The target was the STAS/SEC14 domain-containing protein from Archangium.

Target sequence: MDVDKQHALIDLVLDGLIRQEEMRKLAEEFKSIIRKLSGRSIKVKADMRTLRASSPEVAEMLGEVQRYAVQHGVMRMAELVNSPLVALQLNRLERESGAAKIVRRFGDDQTALHWLLHGERASLSA

Starting minibinder sequence: QLSLKELLEKFESQLQEIKEYLKSFIVYVKNKSKEDEELEESLREYFKEILTLKRKIKKATKIVKRLLKEENQ

Folding the sequences together gives this model.
Amino acid sequence: MDVDKQHALIDLVLDGLIRQEEMRKLAEEFKSIIRKLSGRSIKVKADMRTLRASSPEVAEMLGEVQRYAVQHGVMRMAELVNSPLVALQLNRLERESGAAKIVRRFGDDQTALHWLLHGERASLSA
Amino acid sequence: QLSLKELLEKFESQLQEIKEYLKSFIVYVKNKSKEDEELEESLREYFKEILTLKRKIKKATKIVKRLLKEENQ
């Protein structure tokens, strides 16, 4: 998990089948970073292209992390997703956590970063 | 750009992922339905979405297989 302090951007990768202990550690680190960026317009890039659908128990933990993000100043969350099953899981979690309003999905890192930094101007030529 | 063969492999991989996930999900729902009826309804709606996705991918798989057969003729 990497942080770009200049842009208040959190860059994370979720890979494979995440176990509960791994998700707990990720959640603790993520929340710690958000607290350090308190008062900033926080942006998150989540690369989930190699993520497998989480167990229902781990999915509940991810939903709580999303809720925390919404409640603590995350303004934009860009998701990179390949698996349609993972997309369905995320759709459900984002509806339940309230994150759906701040989430957008992208096919590549460059378009995701552009939207995170500049907002809805991503469709304009540079 | 994916060839028809690569697209078929992609769909078959997605179907396998769904089959594996459903095995664990069904167990989870069964255990949770004993504990919380409202949670069961939410999970049942999600289950229906997964089945709809599976059906769509199966349908697309049949189309790709037909096109591959025609391509080889």
């Amino acid at each position: 998990m990497d942080v770009d302090k200049q842009h208040a951007l959190i860059d994370l990768v979720l890979d494979g089948l995440i176990r509960q202990e791994e998700m707990r550690k990720l959640a603790e680190e993520f929340k710690s970073i958000i607290r350090k960026l308190s008062g900033r317009s926080i942006k998150v890039k989540a690369d989930m292209r190699t993520l497998r659908a989480s167990s229902p128990e781990v999915a509940e933990m991810l939903g709580e992390v999303q809720r925390y993000a919404v409640q603590h100043g995350v303004m934009r969350m860009a998701e990179l997703v390949n698996s349609p099953l993972v997309a369905l899981q995320l759709n459900r979690l984002e509806r339940e956590s309230g994150a759906a309003k701040i989430v957008r999905r992208f096919g590549d890192d460059q378009t995701a970063l552009h939207w995170l930094l500049h907002g809805e101007r991503a469709s304009l030529s540079a | 750009q994916l060839s028809l063969k690569e697209l078929l492999e992609k769909f078959e991989s997605q179907l396998q992922e769904i089959k594996e996930y459903l095995k664990s999900f069904i167990v989870y729902v069964k255990n949770k339905s004993k504990e919380d009826e409202e949670l069961e309804e939410s999970l049942r709606e999600y289950f229906k979405e997964i089945l709809t996705l599976k059906r769509k991918i199966k349908k697309a798989t049949k189309i790709v297989k037909r096109l591959l057969k025609e391509e080889n003729q």

None of these binders was made or assayed; every structure and every effect on binding is a computed prediction.

In the first trial, the binder mutation L39K was predicted to be beneficial. The leucine, on helix 2, had made no lasting contact with the target, whereas lysine formed salt bridges with target E60 and E96. Pairing with these acids apparently outweighed the like charge of target R92 nearby, and the variant became the incumbent, the design to beat.

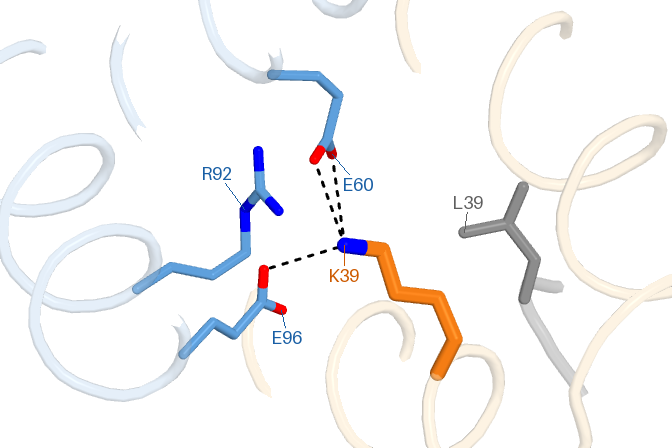
L39K beside target E60, R92 and E96, with the old side chain in gray, the new one in orange and target residues in blue. Dashes in these pictures mark polar contacts in a single prediction; only those that persist from model to model count as bonds in the text.

Trial 2, K39Q/S42T on helix 2, was predicted to be deleterious. Uncharged glutamine gave up the lysine's salt bridges and only grazed target E60, while threonine lost the serine's hydrogen bond to target E96. Either loss could have been responsible, and the incumbent kept K39 and S42.

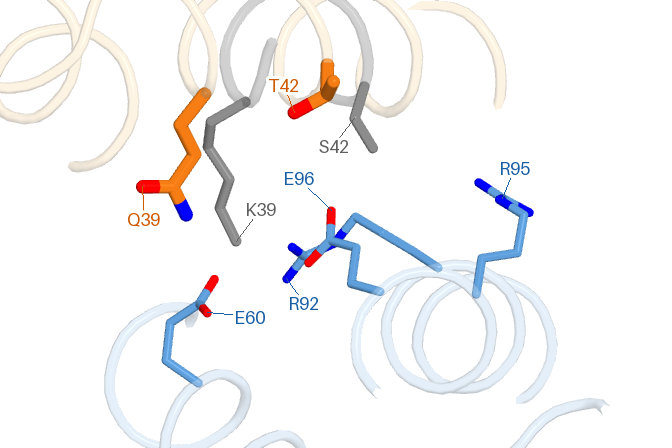
K39Q/S42T with target E60, R92, R95 and E96.

A strongly deleterious effect was predicted for L53F in trial 3. Farther along helix 2, the leucine had rested against a hydrophobic patch formed by target P84, L85 and L88. Phenylalanine lost L85, and binder E49 lost its contact with target L88, suggesting that a bulky, rigid ring fitted the patch poorly.

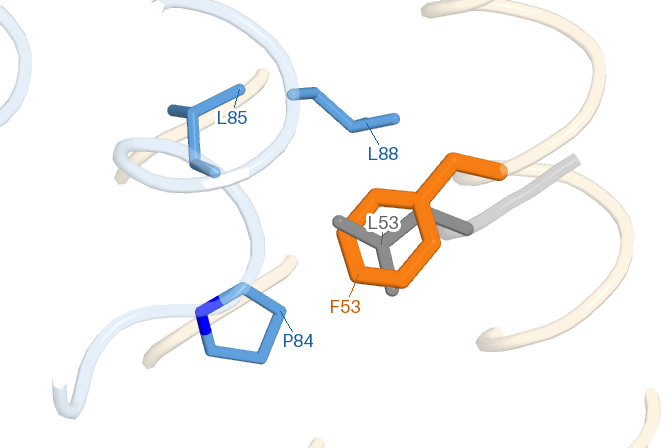
L53F with target P84, L85 and L88.

Trial 4 introduced E17K on helix 1 and was predicted to be deleterious. The glutamate had hydrogen-bonded to the backbone of target A53 and leaned on target L85. Lysine did neither and brought a positive charge near target R52, probably adding repulsion to the lost contacts.

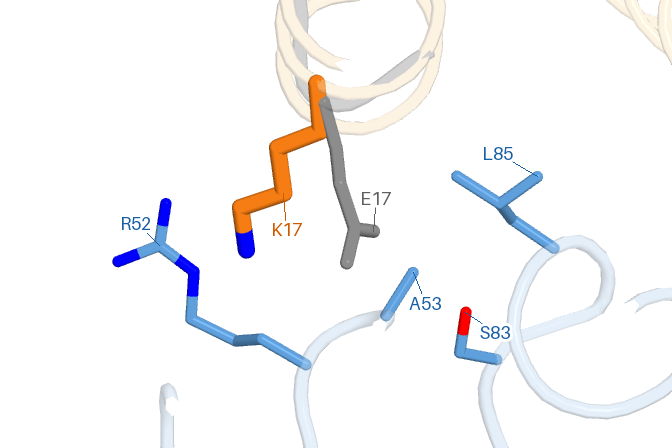
E17K with target R52, A53, S83 and L85.

E20I, in trial 5, was predicted to be strongly deleterious. This helix 1 glutamate had formed a salt bridge with target R52, which a hydrocarbon side chain cannot do. That loss was a plausible cause, although the variant could not be placed reliably on the target, leaving its contacts unknown.

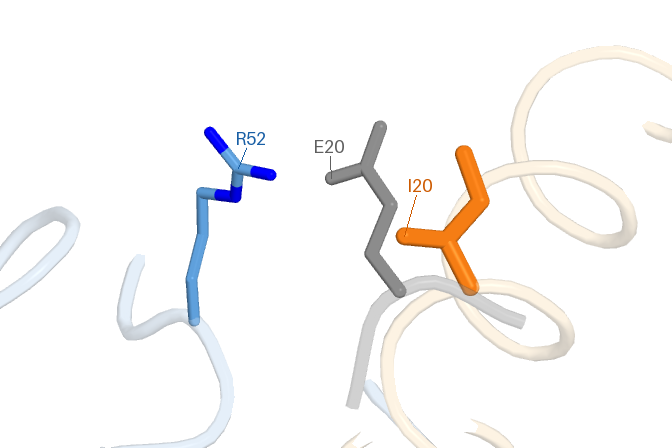
E20I overlaid on the incumbent's pose, with target R52.

Trial 6 combined E17M/L53M, and the pair was predicted to be highly deleterious. M17 lacked the hydrogen bond to the backbone of target A53 and scarcely reached target L85, while M53 retained the leucine's contacts with target P84, L85 and L88. Binder Y28 also stopped packing against target E60. The visible losses pointed toward position 17, but a cost from the more flexible side chain at 53 could not be excluded.

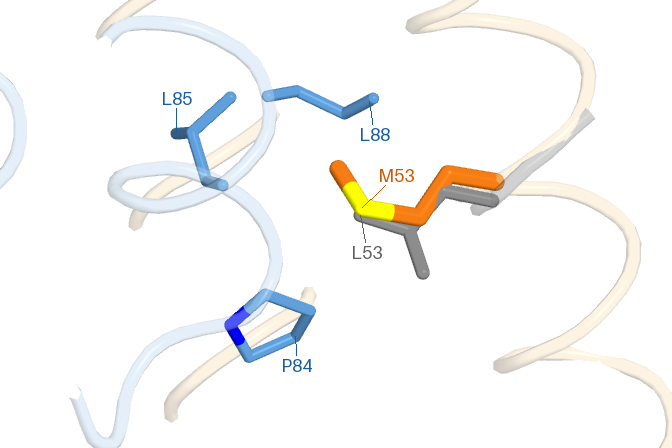
L53M with target P84, L85 and L88.

In trial 7, S24I/Y46F was predicted to be beneficial. On helix 1, isoleucine brushed target P56 as lightly as serine had; on helix 2, phenylalanine lay against target L88, Q89 and R92, just like tyrosine. Binder Y28 even lost its contacts with target E60, and binder L43 its contact with target R92, so the contacts did not explain the gain. Both mutations removed a hydroxyl, which may have eased burial against the target, and both joined L39K in the incumbent.

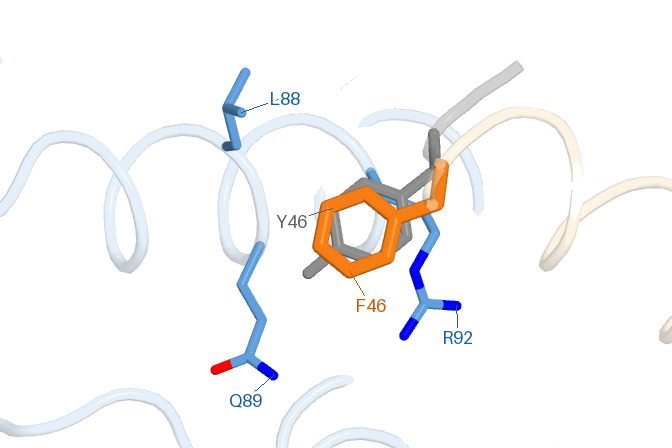
Y46F with target L88, Q89 and R92.

The prediction for I50M in trial 8 was beneficial. This helix 2 position touched target L85 before and after, but new packing appeared elsewhere: binder Y21 against target S54, and binder K39 and S42 against target E96. Unbranched methionine may have let the helices settle more closely than isoleucine allowed. The mutation was carried forward.

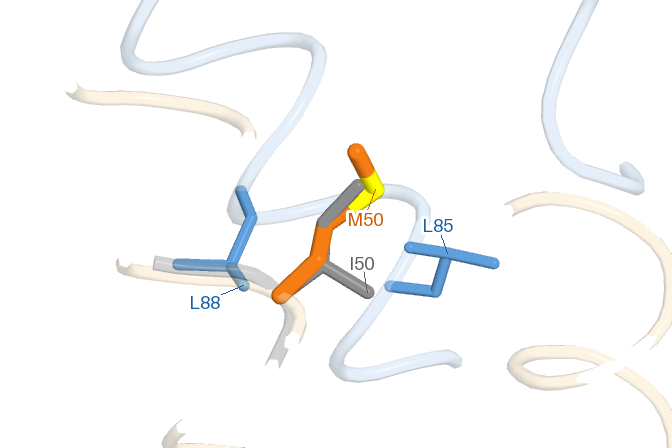
I50M with target L85 and L88.

Trial 9, L43E, was predicted to be strongly deleterious. In the incumbent, this helix 2 leucine lay against target R92. Glutamate might seem a natural partner for arginine, yet no dependable binding arrangement emerged. Arginine also has a nonpolar stalk, and this position may have been better suited to covering it than to carrying a charge.

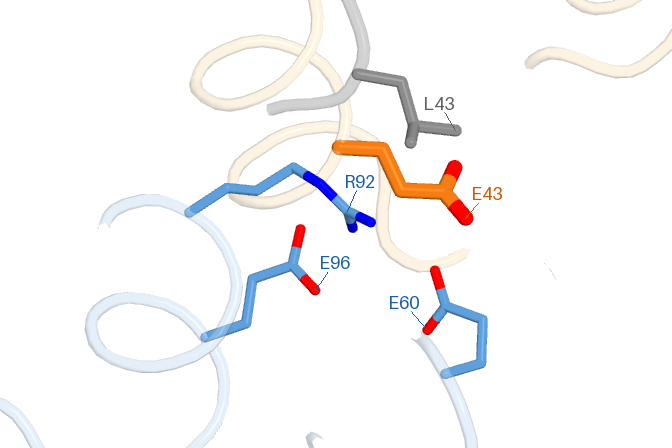
L43E overlaid on the incumbent's pose, with target E60, R92 and E96.

The reversion F46Y in trial 10 was predicted to be highly deleterious. The ring still met target L88, Q89 and R92, but contacts shifted around it. Gains, including a hydrogen bond from binder E17 to target S83, came with lost packing of binder Y21, I24 and K39 against target S54, P56 and E96, respectively. This trial isolated the hydroxyl as unfavorable in the incumbent, perhaps because accommodating it changed how the binder sat.

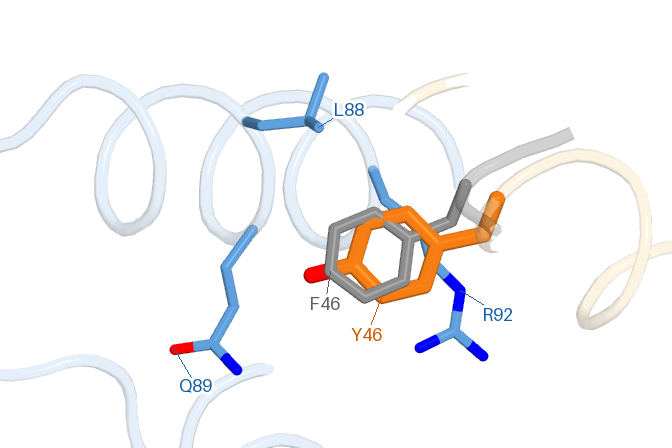
F46Y with target L88, Q89 and R92.

For Y21E, in trial 11, the predicted effect was strongly deleterious. From helix 1, the tyrosine had spanned target A53, S54, P56 and L85, with hydrogen bonds to the target's S54 backbone and Q89. The glutamate variant yielded no trustworthy pose, probably because a short, charged side chain could not replace a ring that linked the target's loop and helical surfaces.

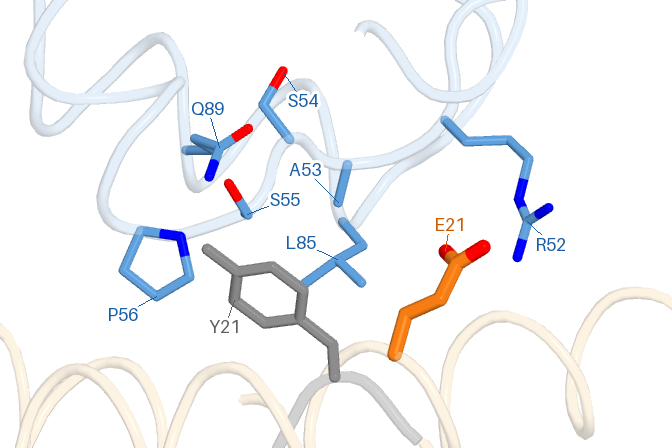
Y21E overlaid on the incumbent's pose, with target residues including A53, S54, P56, L85 and Q89.

K59G was predicted to be neutral in trial 12. Neither lysine nor glycine at this helix 2 position engaged the target consistently. A salt bridge appeared between binder E49 and target R95 without an evident advantage, and the incumbent retained K59.

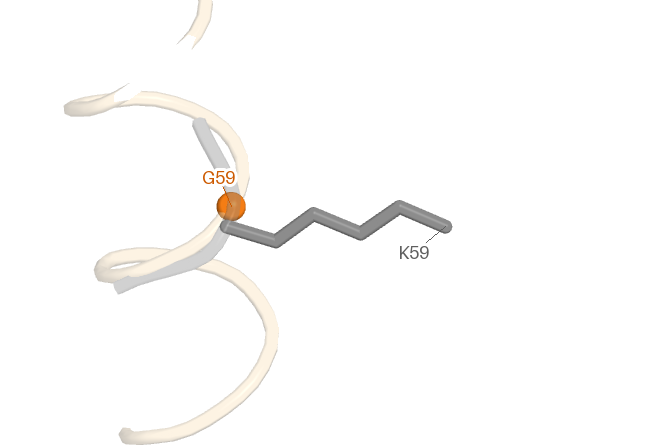
K59G, with no target residue close enough to be drawn.

Trial 13 paired Y21L/S42E and was predicted to be deleterious. Of the tyrosine's partners, leucine kept only target L85. E42 gained a salt bridge with target R92, but replaced the serine's hydrogen bond to target E96 with a close approach of like charges, and binder K39 lost its own bridge to that residue. Either mutation could have accounted for the decline.

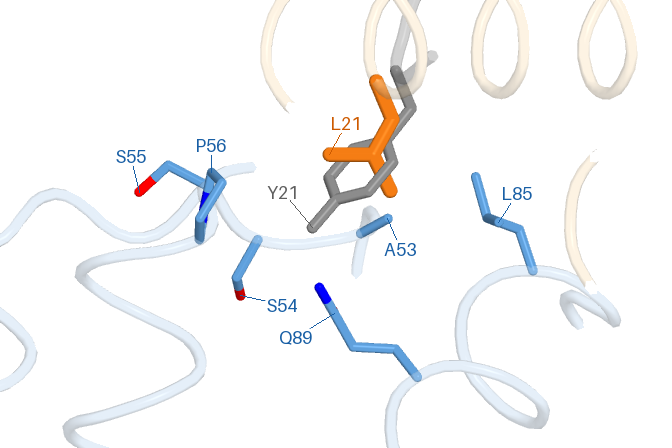
Y21L with target residues including A53, S54, P56, L85 and Q89.

In trial 14, L53R was predicted to be strongly deleterious. The incumbent's leucine sat against target P84 and L88, whereas the arginine variant could not be positioned with confidence. A long, charged side chain presumably suited this nonpolar patch badly. Together with the phenylalanine and methionine variants, this suggested that leucine's shape mattered as well as its hydrophobicity.

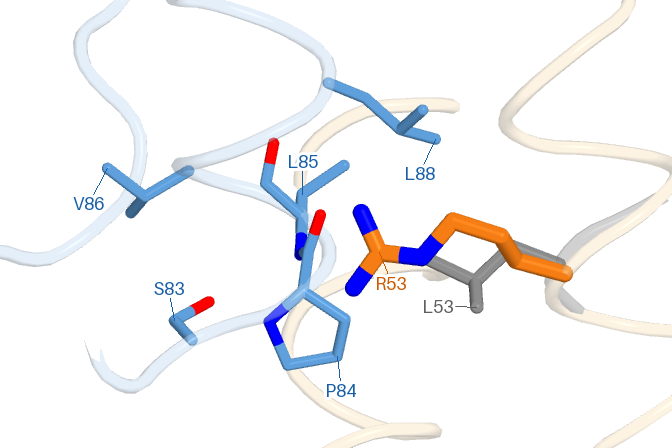
L53R overlaid on the incumbent's pose, with target S83, P84, L85, V86 and L88.

Trial 15 tested F46E, which was predicted to be deleterious. Glutamate formed a salt bridge with target R92 but gave up the ring's contacts with target L88 and Q89, and binder Y21 lost its hold on target S54 and L85. The charge pair apparently could not repay the lost packing, though it may explain why glutamate cost less here than tyrosine had.

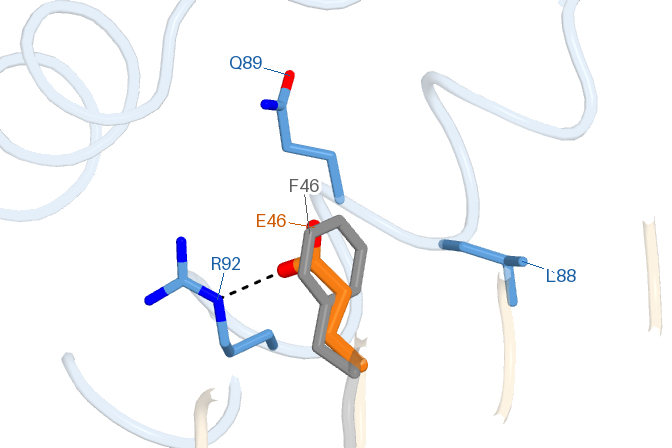
F46E with target L88, Q89 and R92.

Y21S/F46E, in trial 16, was predicted to be strongly deleterious. E46 again paired with target R92, while the small serine only skimmed target A53 and L85 and made none of the tyrosine's hydrogen bonds. The setback exceeded that of F46E alone, supporting a substantial role for binder Y21.

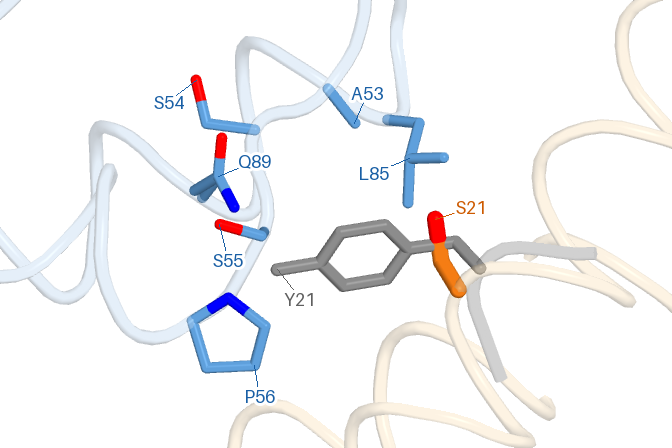
Y21S with target residues including A53, S54, P56, L85 and Q89.

The best design overall was the incumbent from trial 8, carrying S24I/L39K/Y46F/I50M. It was predicted to be a large improvement on the starting binder, and its interface was modelled with confidence.

Final sequence: QLSLKELLEKFESQLQEIKEYLKIFIVYVKNKSKEDEEKEESLREFFKEMLTLKRKIKKATKIVKRLLKEENQ

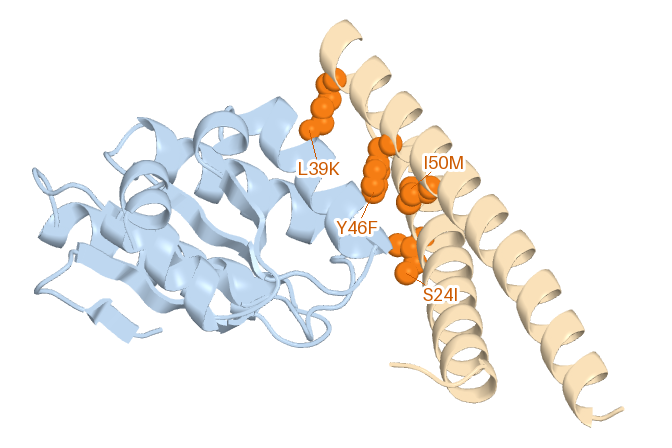
The final complex, with the target in pale blue, the binder in pale orange and the side chains that differ from the start as orange spheres.

Taken together, the predictions favored a binder that covered target P84, L85 and L88 with well-fitted nonpolar side chains: phenylalanine at binder position 46, methionine at 50 and leucine at 53, with leucine at 43 against target R92. On helix 1, they favored tyrosine at 21, which combined broad packing with hydrogen bonds. Binder I24 lay against target P56, although its contribution was never isolated; binder Q14, I18 and Y28 also lined the interface but were never varied.

Around this core, the predictions favored lysine at binder position 39, facing target E60 and E96, and retaining the glutamates at 17 and 20 near the target's R52 loop, although their earlier polar contacts were not evident in the final model. Serine at 42 supplied a hydrogen bond to target E96, but was replaced only alongside other mutations. The changes to avoid were charges at binder positions 21, 43, 46 and 53, a smaller residue at 21, tyrosine at 46, phenylalanine at 53 and a positive charge beside target R52. New salt bridges to target R92 or R95 brought no predicted benefit when packing was lost along the way.